Researcher: The target is glycerol dehydratase from Clostridium, possibly one domain of it: MINHYLDKPAIVIYKNKDIKNVVDFDELLWGIEEENIPCRVDIKDEKSAEKLAYKAAQDSKLGIGIGIGNDNRLVITHSKLNFGETLFDVDLERDVYILRNLGSNAARIVKGVPLKKYKD

The starting binder is a nanobody: QVQLVESGGGLVQAGGSLRLSCTASGRTSSILPMAWFRQAPGKEREFLATVFWSSGSTYYMDSVKGRFTISRDKGKNTVYLQMDSLKPEDTAVYYCTAMLLTPYGESYWGQGTQVTVSS

Predicted complex (target, then binder):
């Protein structure tokens, strides 16, 4: 089958191809890495962060998807949730300083441990 | 409110096996993952493995992959950790966790069960 990389457990991040300069994108990844949960990032045509997150969660064996859209949203969801339901939904223009904790929270959902505050 | 009770710990010789159980009670219908951690004396808690309740999907840290197996029995609201090829380094208090599928991410821990592996 053609989806060998989808066989490995990981949080899946789908990022729209046209969004540039996601400030603190590395912080999101570092938040996930500090919790010791694997992730992978792929670039997609889809513009909607919510649609990207939904598809990413469906493609994740850990059931966690993150979408970063040309709509300047970052969305985190779980494969058990219906489309339109999300765990986190933030505005990249206003909420950039919380990306480290959001990355940690995506991983903490996998571990079943308390989530960090991501808004003040 | 979810209560978690671990059992199955004890003393075992190196190379031996143990099976830990963690039974959830209370409002269990929204459990998303259940997971196992351990804590050796003087060390931080270490994540070991998780299982997602609905799908049965699992993930293991490299330190235990191939030796430990996490599984669940939804009818009994129970998660298991089968531990094979035990080493003295596996000596720790073992904890299970559960998180509810909510935006608040309510997380619960058991009291822990001691595992001691002698050489």
């Amino acid at each position: 089958m053609i989806n060998h990389y989808l066989d490995k457990p990981a949080i899946v991040i789908y990022k729209n191809k046209d969004i540039k300069n996601v400030v603190d994108f590395d912080e999101l990844l570092w938040g996930i890495e500090e919790e010791n949960i694997p992730c992978r990032v792929d670039i997609k045509d889809e513009k909607s962060a919510e649609k990207l997150a939904y598809k990413a969660a469906q493609d994740s064996k850990l059931g966690i998807g993150i979408g970063i859209g040309n709509d300047n949203r970052l969305v985190i969801t779980h494969s058990k949730l219906n489309f339109g339901e999300t765990l986190f939904d933030v505005d990249l223009e206003r909420d950039v300083y919380i990306l480290r904790n959001l990355g940690s929270n995506a991983a903490r959902i996998v571990k079943g441990v308390p989530l960090k505050k991501y808004k003040d | 409110q979810v209560q978690l009770v671990e059992s199955g710990g004890g003393l075992v010789q190196a190379g031996g096996s143990l099976r830990l159980s963690c039974t959830a009670s209370g409002r269990t219908s929204s459990i998303l993952p259940m997971a196992w951690f351990r804590q050796a004396p003087g060390k931080e808690r270490e994540f070991l493995a998780t299982v997602f309740w609905s799908s049965g999907s699992t993930y293991y840290m490299d330190s235990v992959k191939g030796r430990f197996t996490i599984s669940r029995d939804k009818g009994k609201n129970t998660v298991y950790l089968q531990m094979d090829s035990l080493k003295p380094e596996d000596t720790a208090v073992y904890y299970c966790t559960a998180m509810l599928l909510t935006p608040y991410g309510e997380s619960y821990w058991g009291q822990g069960t001691q595992v001691t592996v002698s050489s």

Where does it sit?

Modeller: Mainly on target residues Arg108 to Leu115, where a helix runs into a loop, with neighbouring patches around Ile37, Leu62 and His78. Numbering is sequential along each chain, without an antibody scheme. Structures and binding outcomes here are predictions, with no experiment behind them. Replaced residues are always the binder's and their partners the target's; the best design so far is the reference.

Researcher: Pro33 in CDR1 touches Val110, while Ser107 in CDR3 hydrogen-bonds to Gly112's backbone and touches Val113. With Pro33 to Ala and Ser107 to Glu, would binding suffer?

Modeller: Yes, predicted binding suffers, and no reliable pose emerges. Glutamate may suit that nonpolar spot poorly, but either replacement could be responsible.

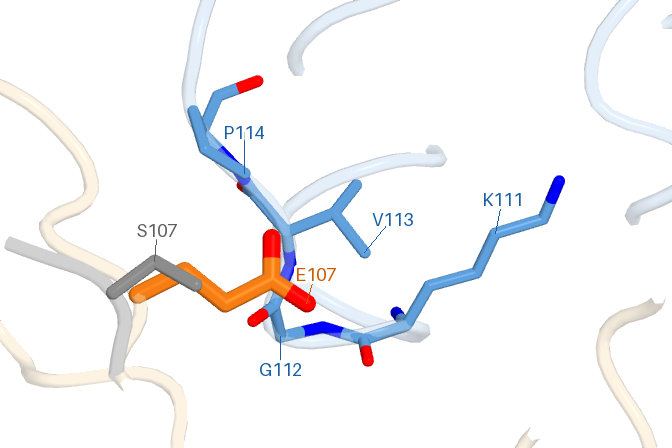
Ser107 to Glu, overlaid on the earlier pose near Gly112 and Val113, with the old side chain gray, the new orange and target residues blue. These views use one predicted model apiece and draw its polar contacts as dashes; the description keeps to bonds found in a majority of the models.

Researcher: Ser57 in CDR2 hydrogen-bonds to Lys61's backbone. How does Ser57 to Thr alter the interaction?

Modeller: The modelled interaction is about the same, so the reference stays. Threonine keeps the bond and adds packing on Lys61, perhaps offset by binder Tyr59 losing Pro9.

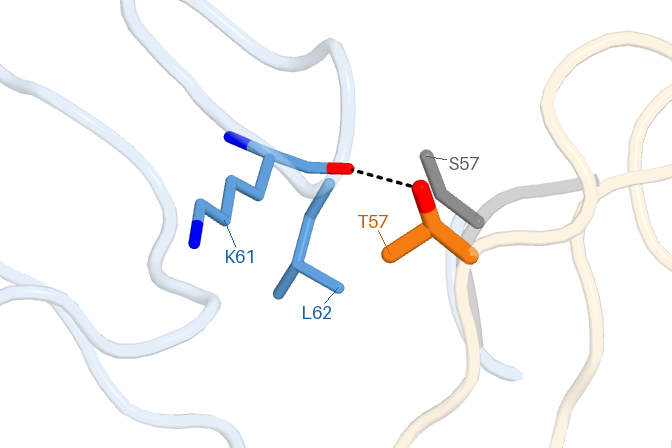
Ser57 to Thr beside Lys61 and Leu62.

Researcher: Leu32 in CDR1 rests on His78 and Lys80; Met99 in CDR3 on Ile109, Gly112, Val113 and Leu115. Are Leu32 to Tyr and Met99 to Asp likely to make the binder stickier?

Modeller: No, it is predicted to be less sticky, with no dependable pose. Burying aspartate in a greasy patch is probably costly, though tyrosine may contribute.

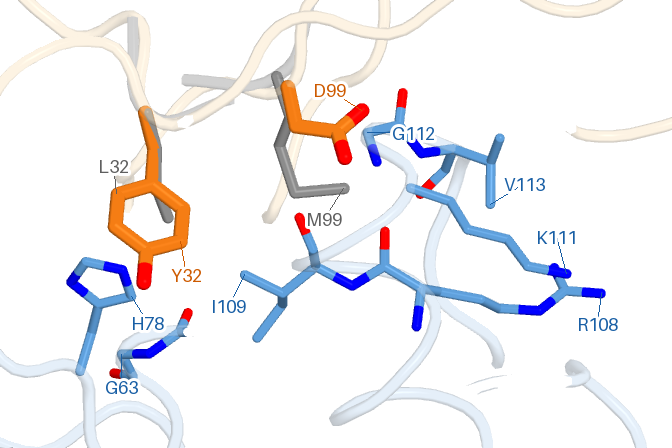
Met99 to Asp and Leu32 to Tyr, overlaid on the earlier pose near Ile109 and His78.

Researcher: Pro33 meets Val110, Ser57 bonds to Lys61, and Gly105 in CDR3 grazes Leu115. Would you expect Pro33 to Val, Ser57 to Thr and Gly105 to Trp to loosen the hold?

Modeller: No, the computed hold tightens greatly, and this variant becomes the reference. Trp105 lies against Leu87 and Ile109, Val33 brushes Ile109, Val110 and Gly112, and Thr57 touches Lys61 without the bond. Binder residues Phe52, Met99 and Leu101 lose some packing. Tryptophan covering hydrophobic surface is a plausible cause, but it is not isolated.

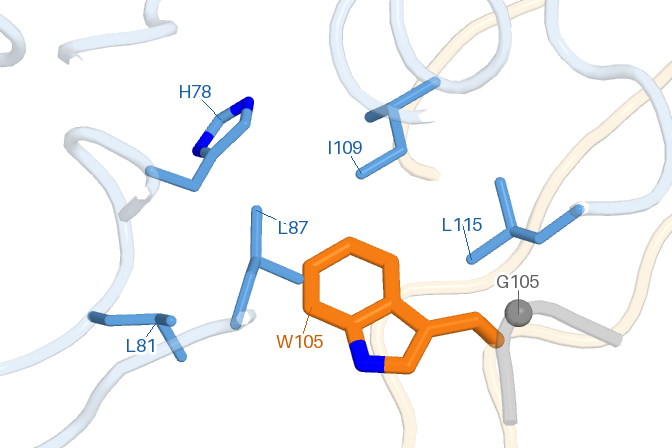
Gly105 to Trp beside Leu87 and Ile109.

Researcher: Thr97 in CDR3 hydrogen-bonds to Lys111's backbone. Is Thr97 to Met a gain-of-affinity replacement?

Modeller: No, predicted affinity falls sharply, and the pose is uncertain. Methionine is longer and lacks the hydroxyl, so it probably sacrifices the bond.

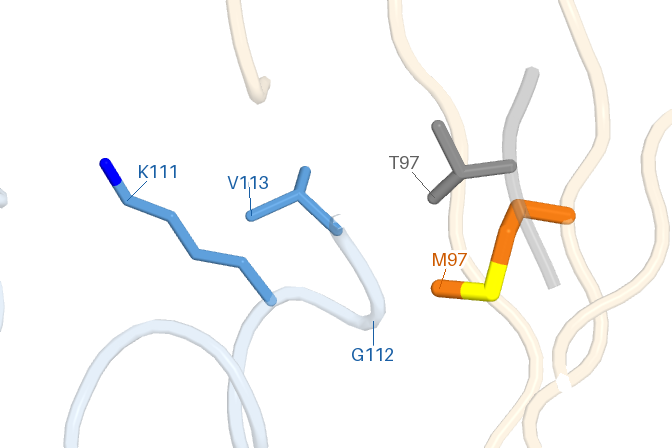
Thr97 to Met near Lys111 and Gly112.

Researcher: Leu32 now touches just His78. Would Leu32 to Tyr alone be a gain or a loss?

Modeller: A large predicted loss. Tyrosine hydrogen-bonds to His78 and packs against it and Ile109, while binder Met99 regains Val113 and Leu101 loses Lys80. These contacts do not explain the drop.

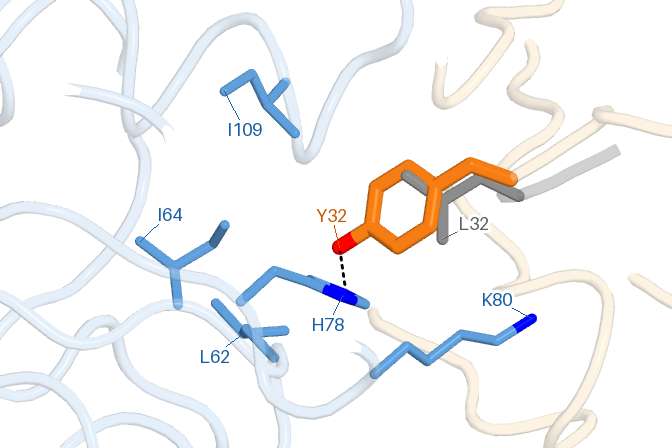
Leu32 to Tyr beside His78 and Ile109.

Researcher: Thr57 touches Lys61; Met99 covers Ile109, Gly112 and Leu115; Trp105 covers Leu87 and Ile109. With Thr57 to Ser, Met99 to Arg and Trp105 to Gly, would binding suffer?

Modeller: Yes, severely in the prediction, with no settled pose. Removing the ring and introducing a charge could both spoil hydrophobic packing.

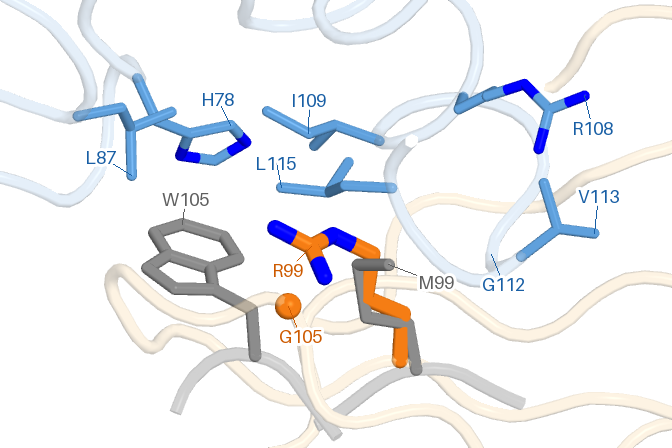
Met99 to Arg and Trp105 to Gly near Leu87, Ile109 and Leu115.

Researcher: Leu32 touches His78, while Thr50 in CDR2 and Thr97 bond to the backbones of Val110 and Lys111 respectively. How do Leu32 to Lys, Thr50 to Gly and Thr97 to Glu alter the interaction?

Modeller: The modelled interaction is greatly diminished and the placement unreliable. Both hydroxyls disappear and charges arrive, so several causes are plausible.

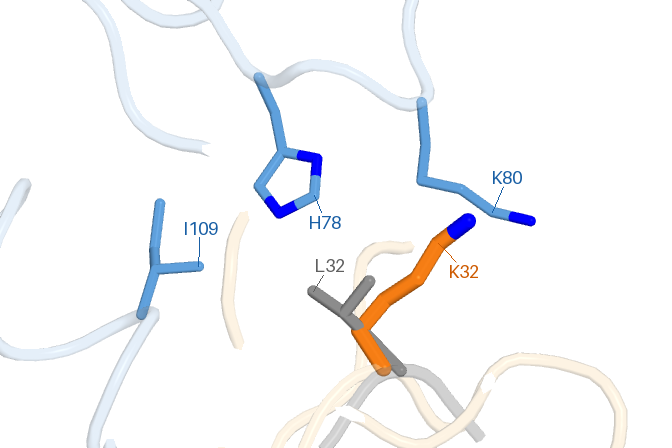
Leu32 to Lys, overlaid on the earlier pose near His78 and Lys80.

Researcher: Val33 skims Ile109, Val110 and Gly112, Met99 fills its greasy patch, and Glu106 in CDR3 has no lasting partner. Are Val33 to Pro, Met99 to Arg and Glu106 to Asp likely to make it stickier?

Modeller: No, far less sticky by prediction, without a trustworthy pose. Arg99 is again a suspect, here even with Trp105 present, but it never appears alone.

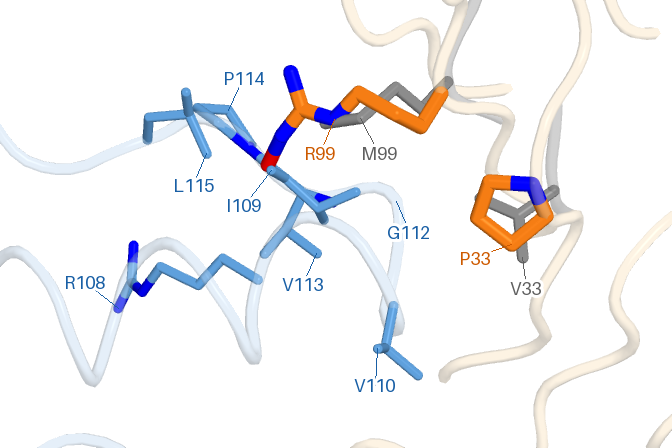
Met99 to Arg and Val33 to Pro near Ile109, Val110 and Leu115.

Researcher: Leu32 leans on His78. Would you expect Leu32 to Ala to loosen the hold?

Modeller: Yes, the computed hold loosens greatly. Alanine keeps no stable contact, probably being too short. Since tyrosine also fares badly, leucine's size and shape seem to matter.

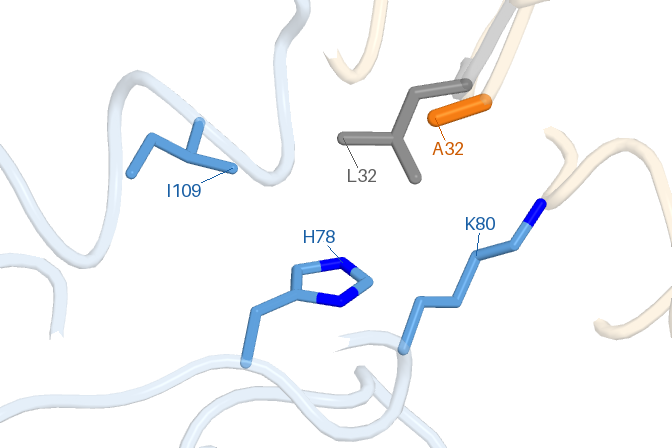
Leu32 to Ala near His78 and Lys80.

Researcher: Phe52 in CDR2 sits against Leu62 and Val110, and Leu101 in CDR3 against Lys80. Do Phe52 to Arg and Leu101 to Phe bring a gain of affinity?

Modeller: Yes, predicted affinity improves, making this the reference. Arg52 keeps Leu62 and hydrogen-bonds to Ser79 and Lys61's backbone. Phe101 spans Lys80 and Leu81, and binder Leu32 regains Lys80. The bonds or the broader ring could be responsible.

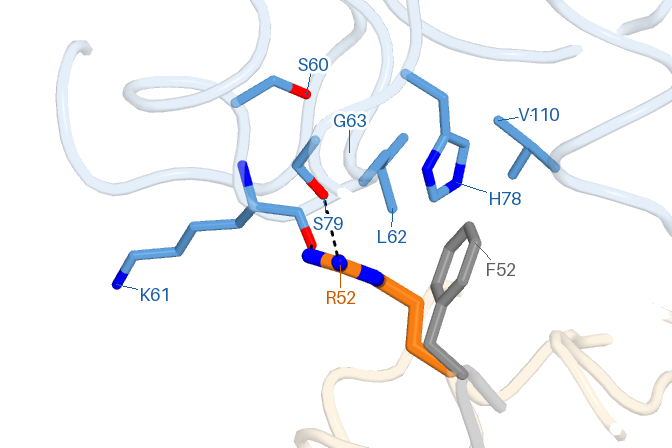
Phe52 to Arg beside Lys61, Leu62 and Ser79.

Researcher: Leu32 touches His78 and Lys80, Thr50 bonds to Val110, and Ser107 touches Val113. Would Leu32 to Tyr, Thr50 to Tyr and Ser107 to Trp be a gain or a loss?

Modeller: A heavy predicted loss, with no convincing pose. The rings may crowd the interface, and Tyr32 is already unfavorable alone.

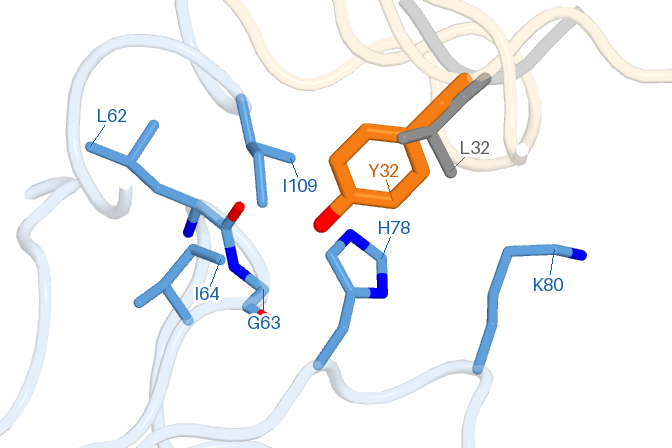
Leu32 to Tyr, overlaid on the earlier pose near His78 and Lys80.

Researcher: Ser107 lies against Val113. With Ser107 to Arg alone, would binding suffer?

Modeller: Yes, predicted binding suffers badly. The binder adopts a different pose, where Arg107 forms a salt bridge with Glu85. This suggests the long, charged side chain fits the original spot poorly.

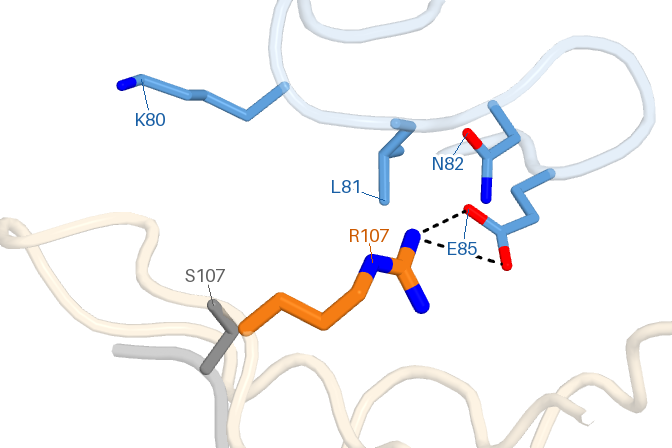
Ser107 to Arg near Glu85, with the old binder overlaid on the new pose.

Researcher: Thr97 bonds to Lys111, and Phe101 covers Lys80 and Leu81. How do Thr97 to Tyr and Phe101 to Trp alter the interaction?

Modeller: The computed interaction is much weaker and the pose unresolved. Tyrosine's hydroxyl probably sits too far out to stand in for threonine's; Trp101's share is unknown.

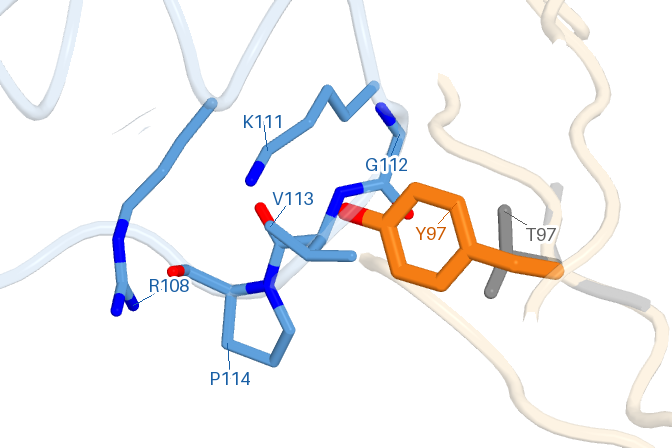
Thr97 to Tyr, overlaid on the earlier pose near Lys111 and Gly112.

Researcher: Arg52 engages Lys61, Leu62 and Ser79; Met99 touches Ile109 and Gly112; Trp105 touches His78, Leu87 and Ile109. Are Arg52 to Phe, Met99 to Phe and Trp105 to Gly likely to make it stickier?

Modeller: No, it is predicted to be much less sticky. Phe52 meets Leu62, His78 and Val110, Phe99 adds Leu115, and binder Phe101 trades Lys80 for Leu87. Gly105 has no lasting contact, so the missing tryptophan is a likely but unproven cause.

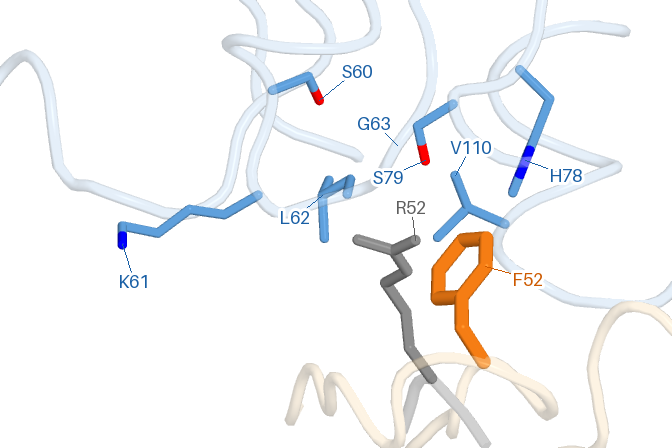
Arg52 to Phe beside Leu62, His78 and Val110.

Researcher: Thr97 holds Lys111's backbone. Would you expect Thr97 to Trp to loosen the binder's grip?

Modeller: Yes, the modelled grip loosens greatly, with no clear pose. As with methionine, added bulk and a missing hydroxyl are the likely reasons.

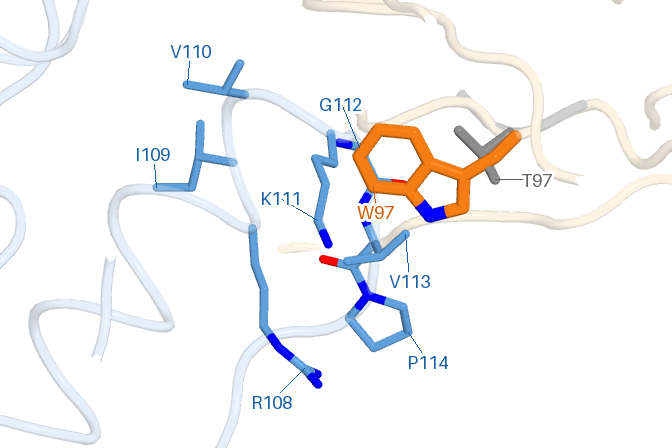
Thr97 to Trp, overlaid on the earlier pose near Lys111 and Gly112.

Researcher: Arg52 bonds to Lys61 and Ser79 and touches Leu62. Is Arg52 to Met a gain-of-affinity replacement?

Modeller: Yes, predicted affinity improves, and this becomes the reference. Methionine gives up the bonds but nestles against Leu62 and Val110, while binder Ala35 gains Lys111. Nonpolar packing here apparently outweighs bonds that require stripping water from a charge.

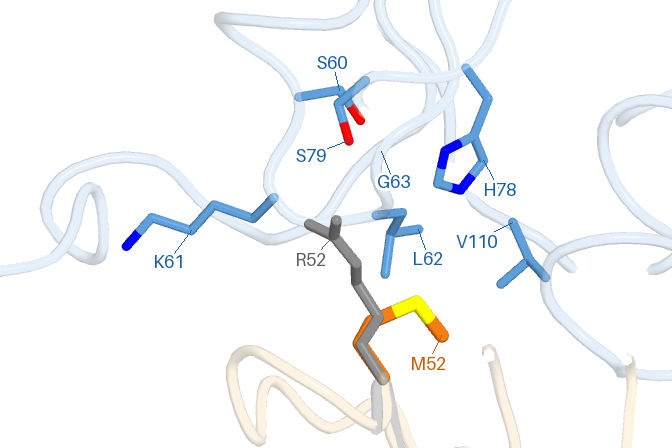
Arg52 to Met beside Leu62 and Val110.

Researcher: Which design is best overall?

Modeller: That one, carrying Val33, Met52, Thr57, Phe101 and Trp105. It is predicted to bind far better than the start, with a confidently modelled interface: QVQLVESGGGLVQAGGSLRLSCTASGRTSSILVMAWFRQAPGKEREFLATVMWSSGTTYYMDSVKGRFTISRDKGKNTVYLQMDSLKPEDTAVYYCTAMLFTPYWESYWGQGTQVTVSS

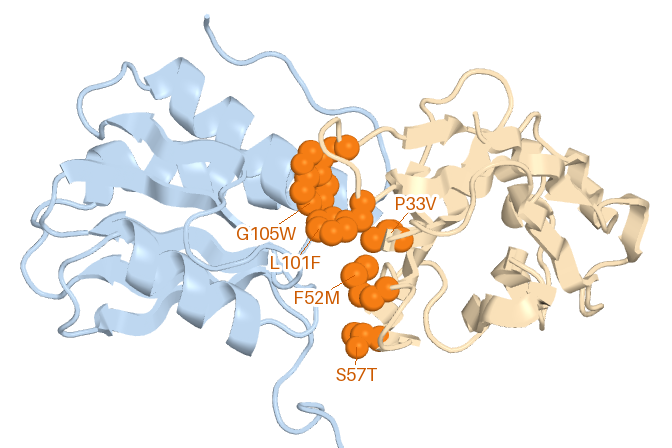
The whole final complex, with the target pale blue, the binder pale orange and side chains differing from the start as orange spheres.

Researcher: What does this target want from a binder?

Modeller: The predictions favor hydrophobic packing around small polar anchors. Thr50 and Thr97 bond to the target's backbone at Val110 and Lys111, with stronger evidence for keeping Thr97. Leu32 suits His78 and Lys80, flexible Met52 suits Leu62 and Val110, and small Ser107 suits Val113. Met99 and Trp105 cover Ile109, and Phe101 covers Leu81, although their individual contributions are not isolated. The binder's framework aromatics Phe37, Phe47 and Trp109 supply packing around target Lys111 and Val113.

The predictions disfavor bulk at binder position 97, tyrosine or alanine at 32 and arginine at 107, and more tentatively charge at 99 or glycine at 105. A new hydrogen bond or salt bridge does not by itself mean better predicted binding.